Editing a nanobody against a SprT-like protein

The surface this nanobody covers is mostly helical, a patch of leucine, isoleucine and valine side chains interspersed with arginines and glutamates. It belongs to a SprT-like family protein from the DPANN group.

The target sequence is MKSKEILIKKELFQLSNELGLKYNPNWFNFIWIKKEQETLTEYLSDCKNPIYERYGKTLQERIKNLNKFYNSLDYQSCIKRYGGQVFNKKSISLLKKSMKKITNKEILKILDDLLIRIKKHNPRFNKIALLTETKREDELKILYYRVLRHEWIHILLDENKIRFKNWRYNEGLVIYFEAYLDNILSRLEKPLKREECSFNIECFKKAVYFKRFLGDKPEISRIRGLMRKVN

The starting nanobody is DVQLVESGGGLVQAGGSLGLSCAASGTDIRGNLMGWYRQAPGKQREMVATSLNSRYISYADSAKGRFTISRDNAKNTVYLQMNSLKPEDTAVYYCNYYELYGHRIAGEYWGQGTQVTVSS

Predicted starting complex, target first:
Amino acid sequence: MKSKEILIKKELFQLSNELGLKYNPNWFNFIWIKKEQETLTEYLSDCKNPIYERYGKTLQERIKNLNKFYNSLDYQSCIKRYGGQVFNKKSISLLKKSMKKITNKEILKILDDLLIRIKKHNPRFNKIALLTETKREDELKILYYRVLRHEWIHILLDENKIRFKNWRYNEGLVIYFEAYLDNILSRLEKPLKREECSFNIECFKKAVYFKRFLGDKPEISRIRGLMRKVN
Amino acid sequence: DVQLVESGGGLVQAGGSLGLSCAASGTDIRGNLMGWYRQAPGKQREMVATSLNSRYISYADSAKGRFTISRDNAKNTVYLQMNSLKPEDTAVYYCNYYELYGHRIAGEYWGQGTQVTVSS
């Protein structure tokens, strides 16, 4: 696992140099959370997390609607694999408040350990990638790279004040950069036709938009100009 | 219509070498997770090697130093070069493909398998 972390940091360093972005390797950290902790992550998600805002404005509404979504065929086709989330000061504050409502002592200990590990790994860092493991851990462990890099690109952009109010733009931009780093930008020239997951369709539409807007050479000045226009 | 066709299996003496190929059709393997798995009689299927691209490769401990996964994107094909083969490597070898969308799996596909037998 350490060798893949080093590879990602090297990729992001090279990307930051190409784009004239600030880079600090200490921004990039992560904590493993086991599969059974996914409900805990959802419960403790920031109510203002753009991914979950469409499921309600309150935590209770989001939990109810997400549980309905998780049992749907659309969710079963989309996200049976690894997932991740960036924590920030708002997410940490929400986590602390939510812990007072939790009666399960095992979950509370996991949350306490999570908070300690966030502070210990990077006491100056207020954002972190959060990974979940699947039951097929041995077979899919390489996908930690995909989840980890995806979340660390979010951190790189956030630390450089590249953040859209509309979450679809943020996800689309990260997908664009992933395709750039992997030399597969050609996959972003056509609409997604095989993807049945409505969440991925929306993110992919914005990635296609960014491919058309930026072409094959990302330019930060153009991205910042778009931010001013649409934010 | 994603299809994976393995070839290259067969009988080989211990210490020998064998190269497997997996040709993919109906998809573009670039940026997606390709892998080789194996299943010996009476055992669970296990990962041997996986590749996201030429830089991000993972091997099982039993394969490290002896097996090499590679790909030819122009031929839409993934390879497994197996050297210093042992009787314990005897298994059906499966090509595996996960279609990825960002960090999510959009599809999971398997080949029919190819038998590798290593005689002592």

Residues are numbered sequentially along each chain, not by an antibody scheme. All structures and binding outcomes here are computed, and none has been measured.

The first design, Ala106Leu in CDR3, is a better predicted binder than the start. The alanine has no consistent partner, whereas leucine rests against target Leu192 and its backbone hydrogen-bonds to target Arg194. Binder Tyr101 gives up its own contact with Leu192, but the exchange appears worthwhile. This becomes the baseline.

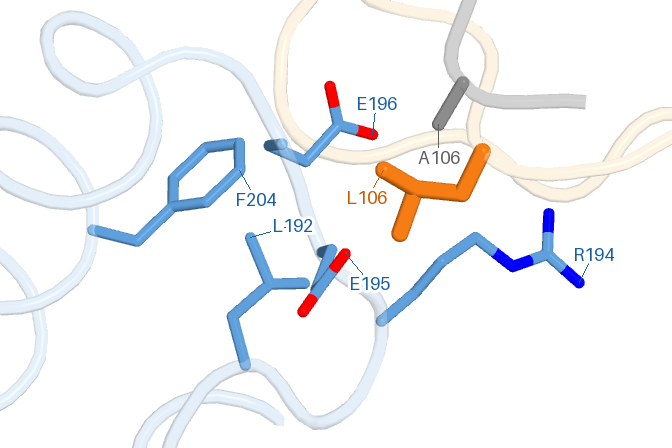
Ala106Leu beside target Leu192 and Arg194, with the old side chain gray, the new one orange and target residues blue. The close-ups each come from a single predicted structure, whose polar contacts are dashed; some don't hold up in repeat predictions, and the text doesn't count them.

Tyr101Ile, in the same loop, is also predicted to improve binding. Isoleucine keeps the tyrosine's contacts with target Leu188 and Phe204 and trades Ile175 for Arg187, while binder Leu100 gains a backbone hydrogen bond to that arginine. A compact hydrophobic residue may let the loop settle more closely. The edit is carried forward.

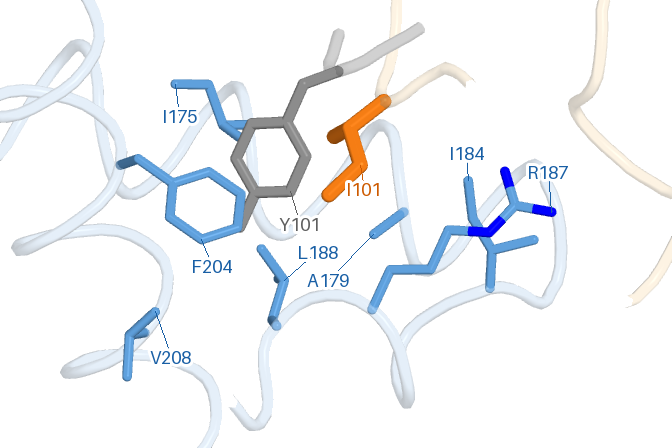
Tyr101Ile among target Ile175, Arg187, Leu188 and Phe204.

Arg30Ser + Tyr98Ile + His103Phe gives a poorer predicted binder. Position 30 in CDR1 loses its backbone hydrogen bond to target Arg187, and Ile98 hardly reaches target Leu140, where the tyrosine sat. Binder Leu33 also leaves target Leu143. These losses plausibly outweigh the new contacts between Phe103 and target Tyr82.

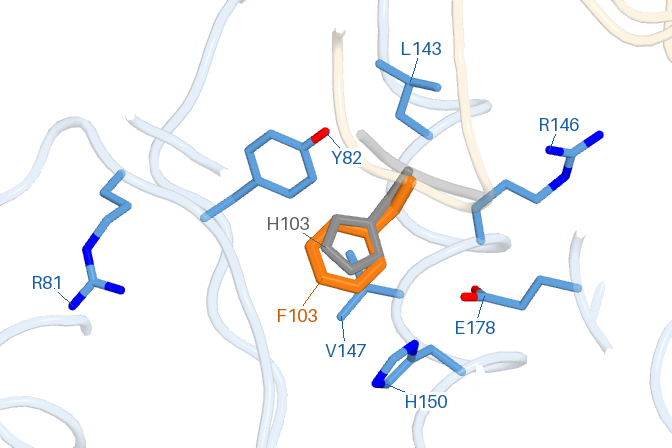
His103Phe near target Tyr82, Arg146, Val147 and His150.

Thr50Glu + Leu52Asp + Ile101Val is far less likely to bind, by the model. No reliable pose emerges, so only the old contacts offer clues. In CDR2, Leu52 lies against target Ile142 and Arg146, and Thr50 grazes target Glu139. Acids here could be poorly solvated or repelled, while valine shortens a hydrophobic contact in CDR3.

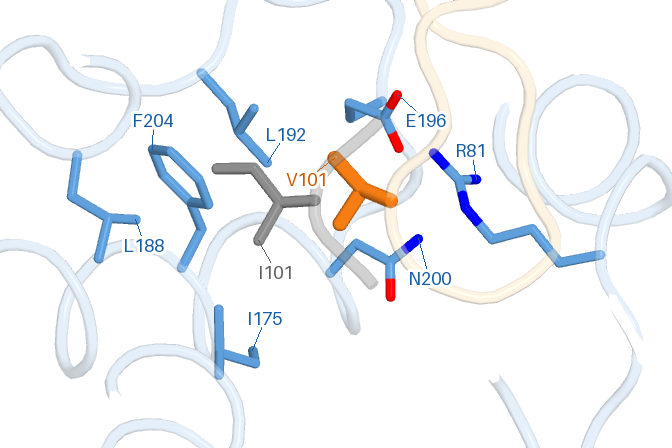
Ile101Val laid onto the baseline pose, near target Leu188 and Phe204.

His103Pro leaves predicted binding about the same and is not kept. Proline retains the contacts with target Arg146 and Val147 but loses His150, which suggests that this last contact is dispensable here.

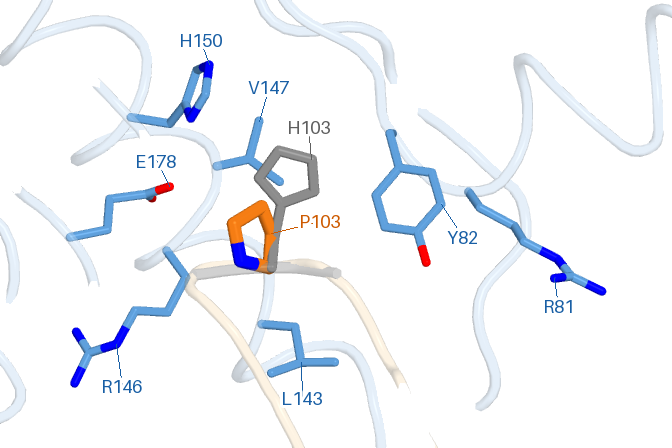
His103Pro beside target Arg146, Val147 and His150.

Ile101Asp + His103Ile + Arg104Asn is computed to be strongly unfavorable, and the nanobody cannot be placed with confidence. Aspartate would bring a charge against target Leu188 and Phe204, and asparagine may be too short to reproduce the contacts of Arg104 with target Ile175 and Asn200. The three effects cannot be separated.

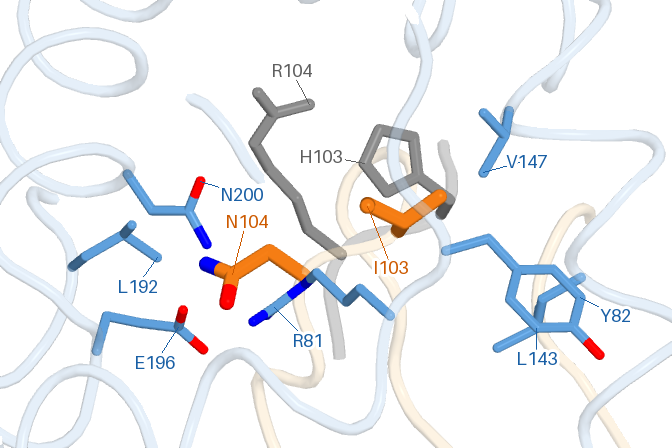
His103Ile and Arg104Asn laid onto the baseline pose, near target Val147 and Asn200.

Asn32Asp + Ile101Tyr + His103Pro is a much poorer predicted binder. Asp32 turns a hydrogen bond with target Arg187 into a salt bridge, but the pose shifts. Tyr101 exchanges target Arg187 for Ile175, and Pro103 holds only target His150. Binder Leu52 comes off target Ile142, and framework residues Tyr37 and Met47 leave target Glu139. New polar contacts apparently cannot repay the lost packing.

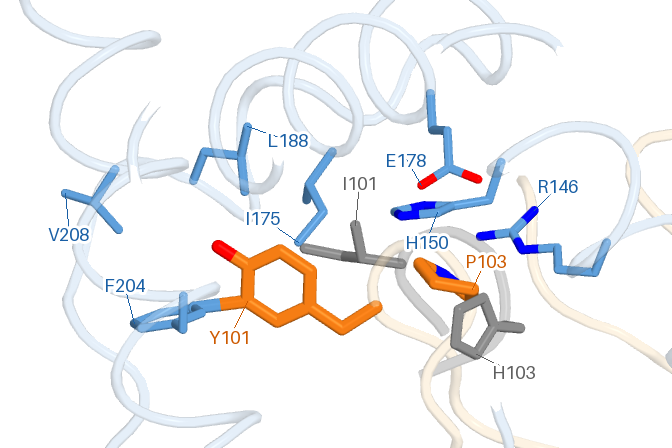
His103Pro and Ile101Tyr with target His150, Ile175, Leu188 and Phe204.

Ser54Gly + Arg55Gly + Arg104Tyr is more likely to bind, by the model. Tyr104 gives up the arginine's hydrogen bond to target Asn200, still lies against Ile175 and Asn200, and adds target Phe204, a natural partner for an aromatic ring. The glycines only brush the target, yet may let CDR2 relax: binder Asn53 gains a backbone hydrogen bond to target Arg146, and binder Tyr56 reaches target Ile8. Either loop could be responsible, and all three edits enter the baseline.

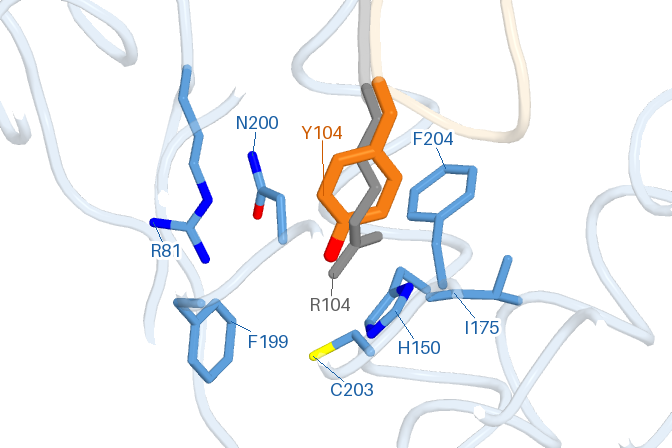
Arg104Tyr beside target Ile175, Asn200 and Phe204.

Ile57Leu is computed to be neutral, so the baseline stands. Both isomers merely graze target Lys4 and Ile142, leaving little for a change of branching to affect.

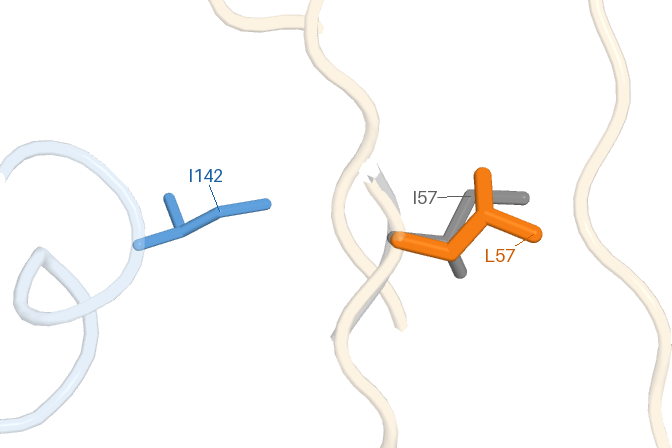
Ile57Leu near target Ile142.

Leu100Ser is predicted to impair binding. The backbone hydrogen bond to target Arg187 survives, but the packing against target Leu143 disappears. Although binder Ile101 picks up target Ala179, a small polar side chain seems a poor substitute in a leucine-to-leucine contact.

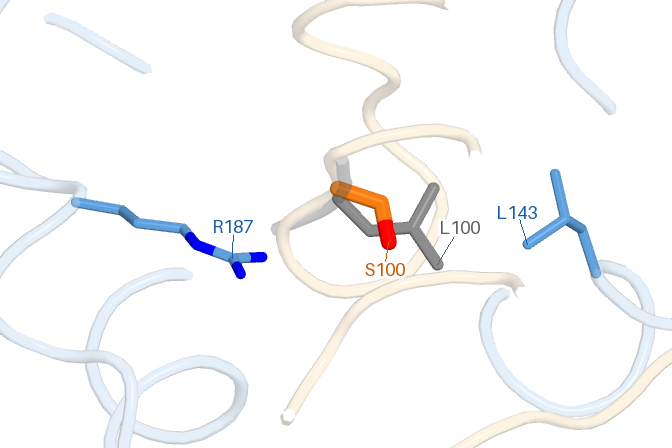
Leu100Ser with target Leu143 and Arg187.

With Thr50Val, predicted binding is essentially unchanged. Valine sits against target Ile142, which threonine only skims, and binder Ile105 gains target Leu140. The added contacts bring no clear benefit, for reasons the structure does not reveal, and threonine stays.

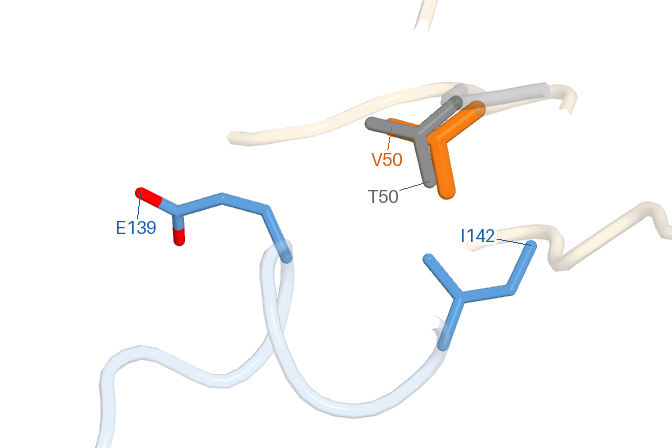
Thr50Val beside target Glu139 and Ile142.

Gly102Lys makes a far poorer predicted binder, with no dependable pose. The glycine lightly touches target Arg146 and Glu178, between two binder residues that pack into the site. Lysine may not fit, may be repelled by the arginine, or may disfavor a backbone turn that glycine allows.

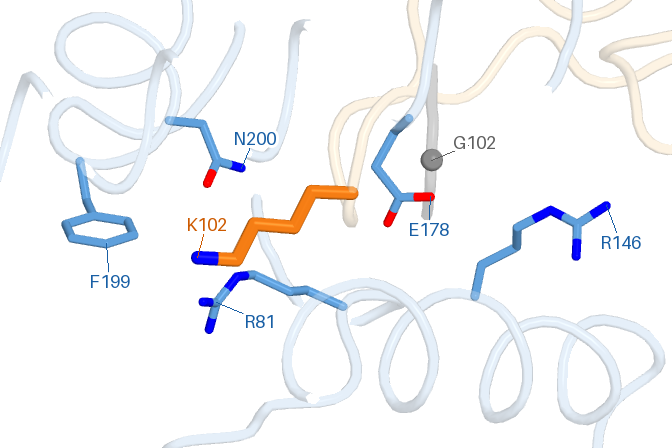
Gly102Lys laid onto the baseline pose, near target Arg146 and Glu178.

Tyr104Phe is about as likely to bind as the baseline, by the model, and is not adopted. The ring stays against target Ile175 and Asn200, though the Phe204 contact drops out. Neither that contact nor the hydroxyl appears essential.

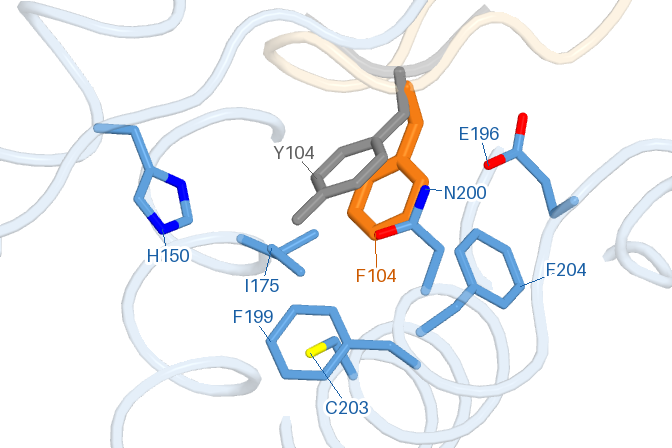
Tyr104Phe among target Ile175, Asn200 and Phe204.

Ile101Tyr + His103Pro + Tyr104Arg is predicted to impair binding severely. The edited residues remain well engaged, with Tyr101 hydrogen-bonding to the target backbone at Arg187 and Leu188, and Arg104 to target Asn200. Elsewhere, however, binder Gly31 loses its backbone hydrogen bond to target Arg187, and binder Glu99 stops packing against it. Since proline alone was neutral on an earlier baseline, the cost may come from undoing two retained edits, or from the combination.

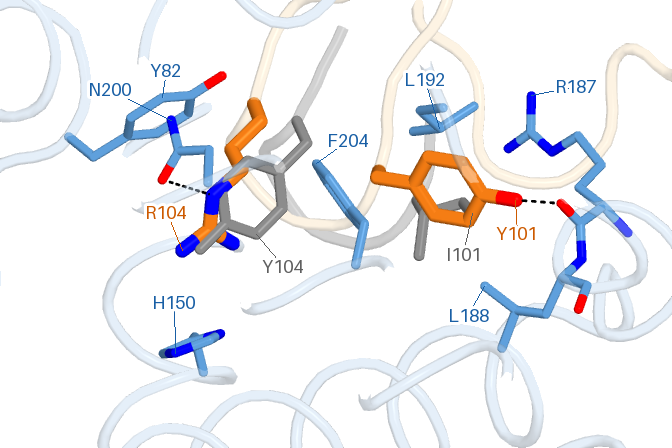
Ile101Tyr and Tyr104Arg with target Arg187, Leu188, Asn200 and Phe204.

Arg30Asp is computed to be unfavorable. Arginine lies along target Asn183, whereas aspartate scarcely reaches it and sits near target Asp182, where like charges may repel. Binder Tyr56 also loses its contact with target Arg146.

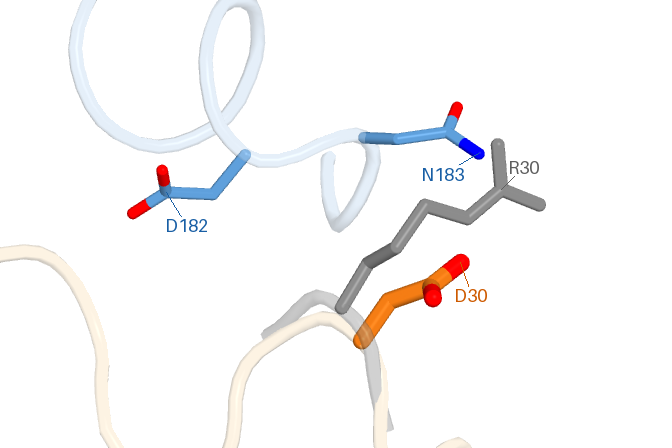
Arg30Asp beside target Asp182 and Asn183.

The best design overall carries Ser54Gly + Arg55Gly + Tyr101Ile + Arg104Tyr + Ala106Leu. It is a far better predicted binder than the start, with a confidently modelled interface.

Its sequence is DVQLVESGGGLVQAGGSLGLSCAASGTDIRGNLMGWYRQAPGKQREMVATSLNGGYISYADSAKGRFTISRDNAKNTVYLQMNSLKPEDTAVYYCNYYELIGHYILGEYWGQGTQVTVSS

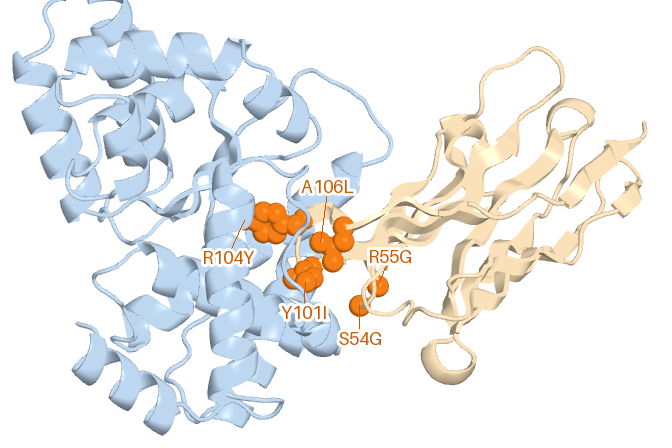
The final complex, with the target pale blue, the binder pale orange and side chains that differ from the start as orange spheres.

On this target, the predictions favor a largely hydrophobic CDR3: leucine at 100 against target Leu143, isoleucine at 101 against target Leu188 and Phe204, either tyrosine or phenylalanine at 104 beside target Ile175 and Asn200, and leucine rather than alanine at 106. Binder Leu33 and Leu52 cover target Ile142 and Leu143, and binder Tyr98 covers target Leu140. Binder Tyr56, following two glycines, lies against the target's N-terminal helix. Polar contacts converge on target Arg187, which takes hydrogen bonds from CDR1 and a salt bridge from binder Glu99.

The predictions disfavor lysine in place of Gly102, serine at 100 and aspartate at 30. Acids facing the hydrophobic patches, at binder positions 50, 52 and 101, also look best avoided, although that evidence comes only from combined edits.